Biochemist: The target is a DNA-binding protein from Spirochaetales: MKVMTSLRALLALNMKEQRRISGISQAKLAEKVNTSTHYIGMIETGKKFPSPEMLERIAAALAIDSPDLFSKKDYSPDAIKKFEEQVLQDIENVMAARLKELQQDTQRKS

The starting binder is a nanobody, numbered sequentially along its chain: DVQLQESGGGLVQAGGSLRLSCAASGSISSFYSMGWWRQAPGKEREFVARISSRGNTLLADSVKGRFTISIDSAENTLALQMNRLKPEDTAVYYCFADYRKVYWGQGTQVTVSS

Structural biologist: All structures and binding outcomes here are predictions, with no experiments behind them.

Biochemist: Does Arg50→Trp make the nanobody bind the target better?

Structural biologist: No, predicted binding is far worse. Arg50, in CDR2, hydrogen-bonds to the target's Gln18 and Ser22 side chains and Gln18 and Leu62 backbones, and rests against its Ile21. With tryptophan, no reliable pose emerges. A rigid ring probably cannot replace arginine's reach and multiple hydrogen-bond donors.

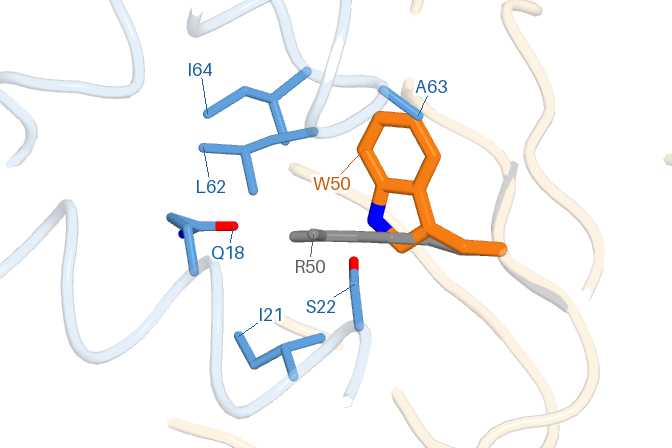
Arg50→Trp overlaid on the earlier pose near target Gln18, Ser22 and Leu62, with the old side chain gray, the new orange and target residues blue. These views use one predicted model apiece and draw its polar contacts as dashes; some don't hold up in repeat predictions, and the text doesn't count them.

Biochemist: Is the Arg50→Thr/Val102→His variant a weaker or stronger partner?

Structural biologist: Much weaker, the prediction suggests, with no convincing placement. Threonine is probably too short for Arg50's hydrogen bonds, though replacing CDR3's Val102, which lies against target Ile21, may also hurt.

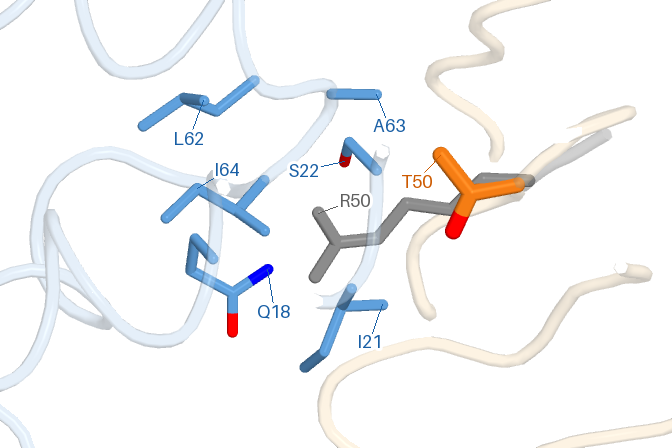
Arg50→Thr beside target Gln18, Ile21, Ser22 and Leu62.

Biochemist: I'm curious whether Arg50→Tyr/Leu58→Ile holds the target more firmly.

Structural biologist: No, far less firmly in the model, and the pose is uncertain. The binder's Leu58 only grazes the target, so losing Arg50's network is the likelier cause.

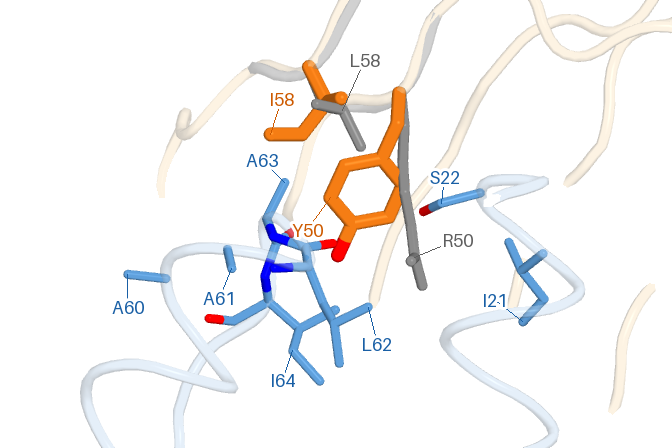
Arg50→Tyr/Leu58→Ile overlaid on the earlier pose near target Ser22, Leu62 and Ala63.

Biochemist: Is Tyr32→Arg/Arg50→Tyr a stronger binder than the running best?

Structural biologist: No, it is predicted to be far weaker, without a trustworthy pose. Tyr32, in CDR1, lies against target Asp68 and Ser71, but its replacement cannot be judged separately from Arg50's.

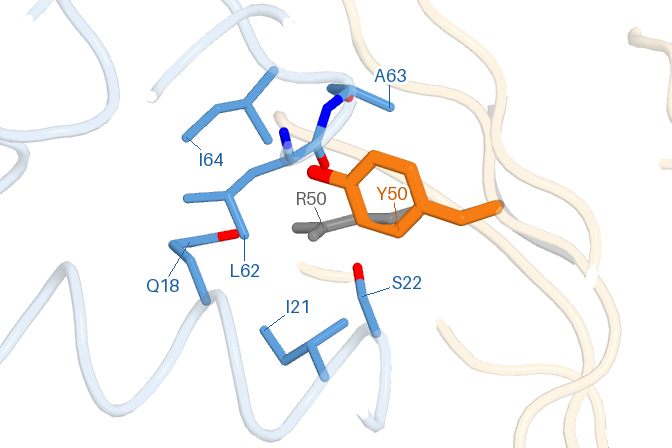
Arg50→Tyr overlaid on the earlier pose near target Gln18, Ser22 and Leu62.

Biochemist: How would Ser53→His/Arg54→Tyr change engagement with the target?

Structural biologist: It leaves modelled engagement about the same. In CDR2, histidine only brushes target Asp65, as serine does, and tyrosine leans on that aspartate, as arginine does. The starting design remains the running best.

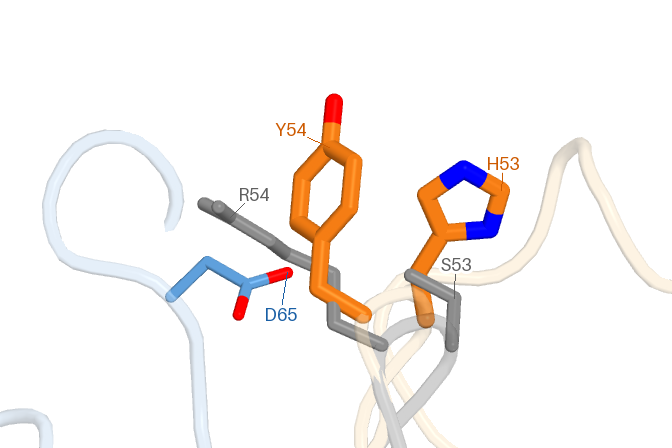
Ser53→His/Arg54→Tyr beside target Asp65.

Biochemist: Does Arg54→Ser improve binding?

Structural biologist: Yes, predicted binding goes up, and the mutation is kept. Despite its positive charge, Arg54 lies against target Asp65 without a salt bridge. Serine hydrogen-bonds to that aspartate, and the binder's Ser52 now does too. A short hydroxyl side chain seems better placed to meet the carboxylate.

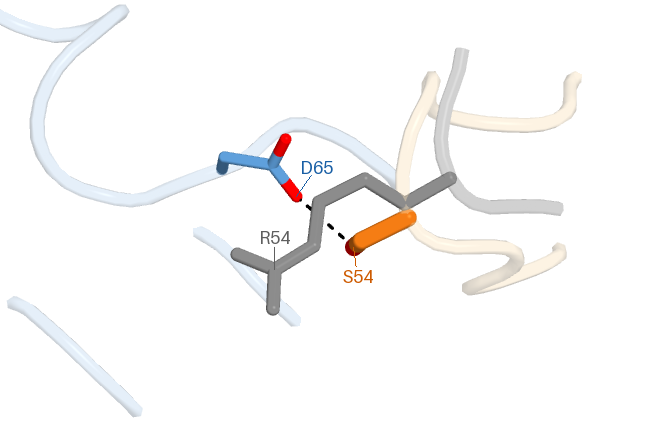
Arg54→Ser beside target Asp65.

Biochemist: Is Tyr32→Ile/Asn56→Ile a weaker or stronger partner?

Structural biologist: Stronger, by prediction, and both mutations carry forward. Ile32 keeps contact with target Asp68 and trades Ser71 for Ile64. In CDR2, Ile56 settles against target Ala63, which asparagine only skims. This nonpolar packing apparently outweighs two lost hydrogen bonds, from Ser52 to target Asp65 and from Tyr99's backbone to target Lys73. Neither mutation can be credited alone.

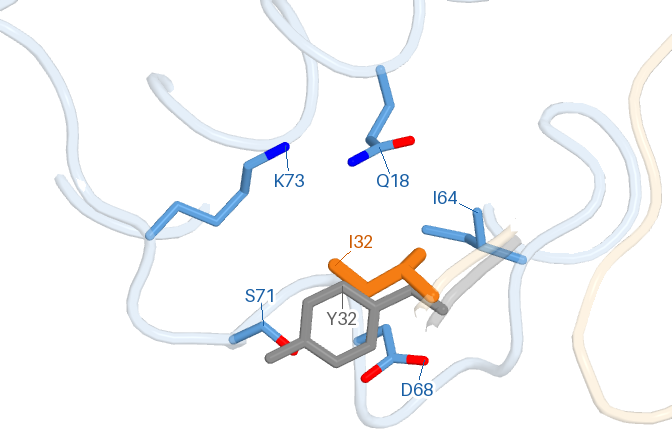
Tyr32→Ile among target Ile64, Asp68 and Ser71.

Biochemist: Does Ile32→Asn/Ser52→Thr leave the target more firmly bound than the running best does?

Structural biologist: No, less firmly, as computed. Asn32 gives up the packing against target Ile64 and Asp68, while Thr52 touches Ile64 as serine does. The binder gains some contacts with target Ala63 and Ile64, but its Arg50 loses hold of target Gln18 and Ile21, so part of the cost may be indirect.

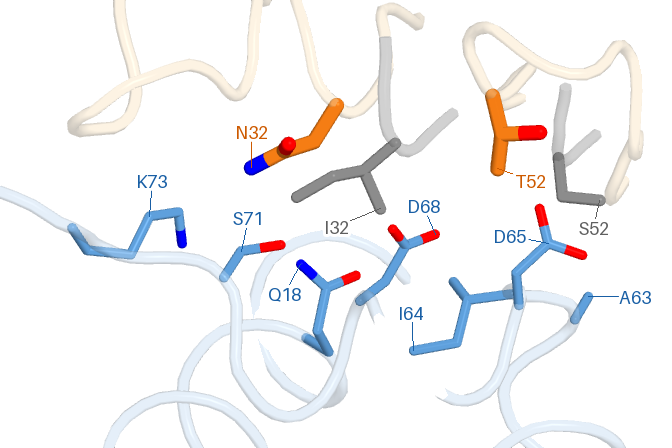
Ile32→Asn/Ser52→Thr near target Ile64, Asp68, Ser71 and Lys73.

Biochemist: Is Ser52→Arg/Asp98→Gly a stronger binder?

Structural biologist: No, it is predicted to be far weaker, with no dependable pose. Asp98, in CDR3, hydrogen-bonds to target Gln18, touches Ile21 and forms a salt bridge with Lys73, and glycine has no side chain for those jobs. Arginine may also be crowded where Ser52 meets target Ile64.

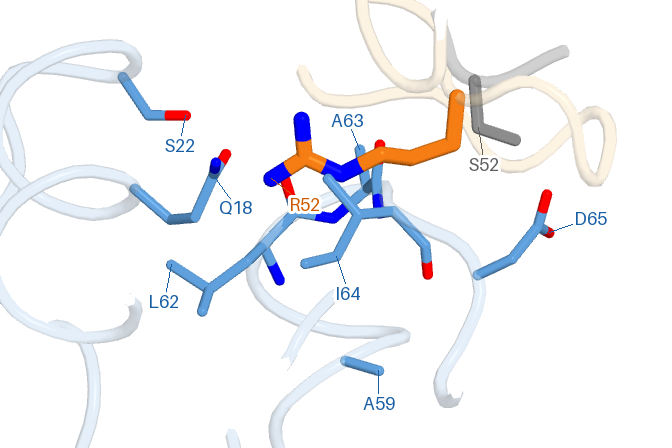
Ser52→Arg overlaid on the earlier pose near target Ala63, Ile64 and Asp65.

Biochemist: How would Ser33→Ile/Ser52→Leu change engagement?

Structural biologist: It greatly weakens predicted engagement, leaving the placement unresolved. The binder's Ser33 skims target Ala63, and its Ser52 sits against target Ile64. Larger nonpolar side chains may not fit there, though either mutation could be responsible.

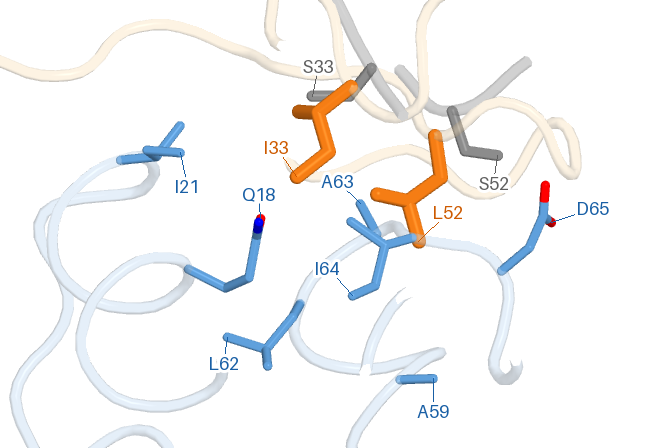
Ser33→Ile/Ser52→Leu overlaid on the earlier pose near target Ala63, Ile64 and Asp65.

Biochemist: Does Ser53→Asn/Tyr99→Phe make it bind better?

Structural biologist: No, predicted binding stays about the same, and neither is kept. In the running best, Ser53 hydrogen-bonds to target Asp65, and asparagine loses that bond at little apparent cost. In CDR3, Phe99 hardly reaches target Lys73, just like tyrosine.

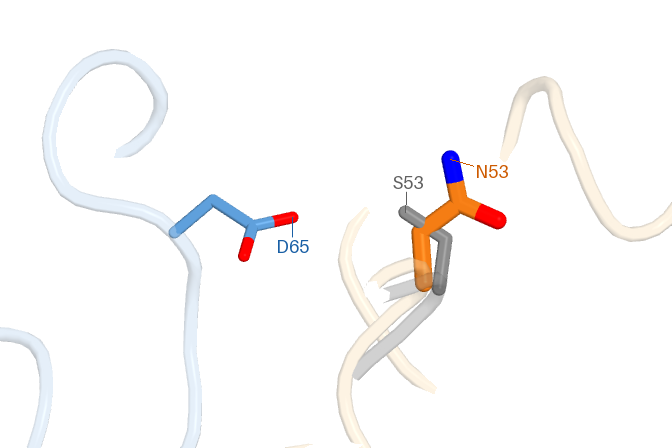
Ser53→Asn beside target Asp65.

Biochemist: Is the Val102→Tyr variant a weaker or stronger partner?

Structural biologist: Weaker, the model suggests. Tyrosine keeps valine's contact with target Ile21 and adds hydrogen bonds to the target's Lys73 and Glu17 backbone. The binder's Trp104 also gains contact with Ile21, but its Arg50 and Asp98 lose theirs. Disturbing that central packing may cost more than the new bonds provide.

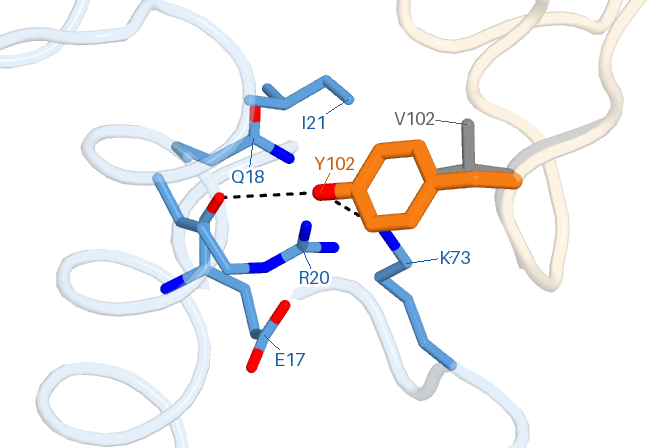
Val102→Tyr among target Glu17, Ile21 and Lys73.

Biochemist: I wonder whether Ser53→Arg/Tyr99→Ser holds the target more firmly.

Structural biologist: Yes, more firmly in the prediction, and it becomes the running best. Arg53 exchanges serine's hydrogen bond to target Asp65 for a salt bridge with Asp68. Ser99's backbone hydrogen-bonds to target Lys73, which tyrosine only grazes. The binder's Ser52 and the backbone of its Ser54 also gain bonds to Asp65. The benefit could come from either mutation or both.

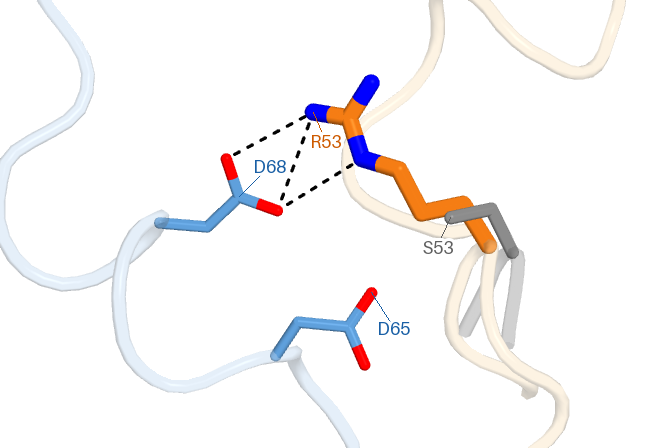
Ser53→Arg beside target Asp65 and Asp68.

Biochemist: Is Arg50→Ile/Lys101→Thr stronger than the running best?

Structural biologist: No, computed binding is far weaker, and no clear pose forms. CDR3's Lys101 scarcely meets target Lys73, so the likelier problem is that isoleucine cannot make Arg50's hydrogen bonds.

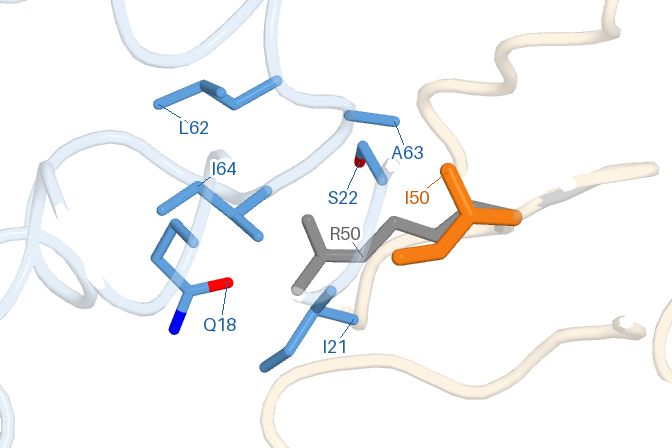
Arg50→Ile overlaid on the earlier pose near target Gln18, Ser22 and Leu62.

Biochemist: How would Arg50→Ile/Ser54→Asn change engagement?

Structural biologist: It weakens modelled engagement. A pose survives, but Ile50 only brushes target Gln18, Ile21, Ser22 and Ala63. Asn54 still hydrogen-bonds to target Asp65, although the bonds from its backbone and from Ser52 disappear. So does the salt bridge between framework Asp61 and target Lys28. The contacts don't clearly explain why this variant suffers less than the others lacking Arg50.

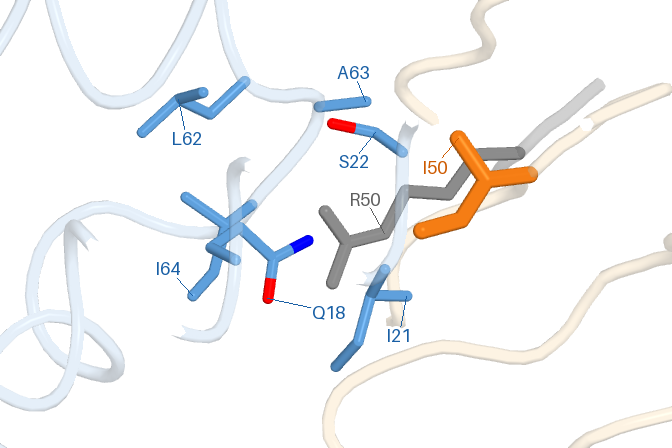
Arg50→Ile beside target Gln18, Ile21, Ser22 and Ala63.

Biochemist: Does Ile32→Gly/Arg100→Tyr improve binding?

Structural biologist: No, predicted binding is about the same, and neither is kept. Gly32 loses the packing against target Ile64, Asp68 and Ser71. In CDR3, Tyr100 retains arginine's packing and backbone hydrogen bond with target Asp74, but not its salt bridge. Arg53's bridge to target Asp68 also goes, while Ile56 gains contact with target Ala60. The contacts leave it unclear why these losses are tolerated.

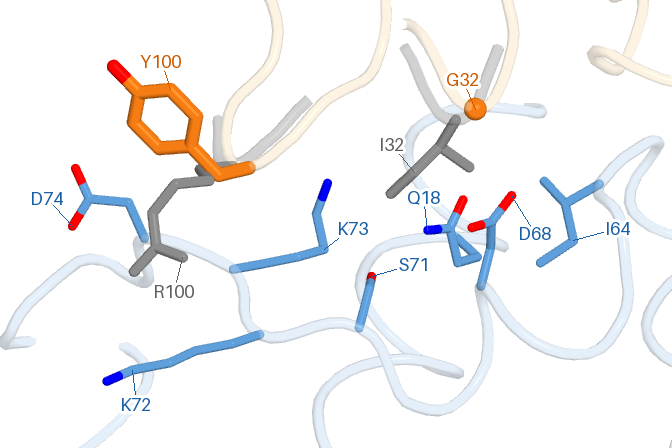
Ile32→Gly/Arg100→Tyr near target Ile64, Asp68, Ser71 and Asp74.

Biochemist: Which design is best overall?

Structural biologist: The one carrying Tyr32→Ile/Ser53→Arg/Arg54→Ser/Asn56→Ile/Tyr99→Ser. It has a confidently modelled interface and is predicted to bind far better than the start. Its sequence is: DVQLQESGGGLVQAGGSLRLSCAASGSISSFISMGWWRQAPGKEREFVARISRSGITLLADSVKGRFTISIDSAENTLALQMNRLKPEDTAVYYCFADSRKVYWGQGTQVTVSS

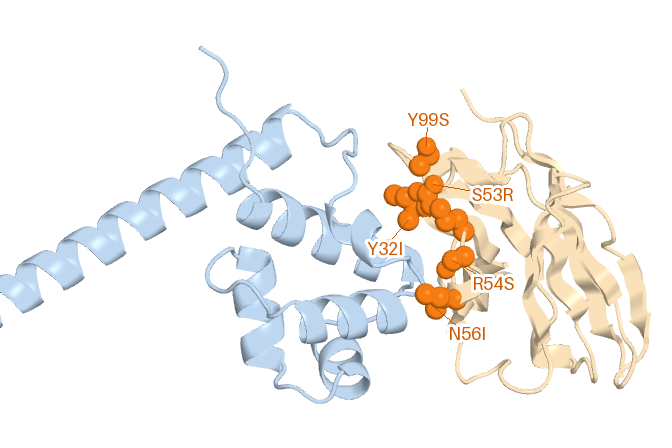
The final complex, with the target pale blue, the binder pale orange and side chains that differ from the start as orange spheres.

Biochemist: What does this target want from a binder?

Structural biologist: Above all, the predictions favor arginine at binder position 50, hydrogen-bonding to target Gln18, Ser22 and Leu62. Every variant without it fares worse, though only tryptophan is tested alone. They also favor preserving the packing around target Ile21, supplied by the binder's Trp37, Arg50, Phe96, Asp98 and a compact Val102, with Asp98 also pairing with target Lys73.

Along the target's Ala63 to Asp65 loop, they favor small hydrogen-bonding serines at binder positions 52 and 54. Isoleucines at 32 and 56 help as a pair, as does Arg53 with Ser99. However, one variant loses both Ile32's packing and the salt bridges to target Asp68 and Asp74 without a net penalty, so those look negotiable.

In the binder, the predictions argue against replacing Arg50 or putting tyrosine at 102. Less certainly, because the mutations come in pairs, they also disfavor bulky side chains at 33 and 52 and removing Asp98.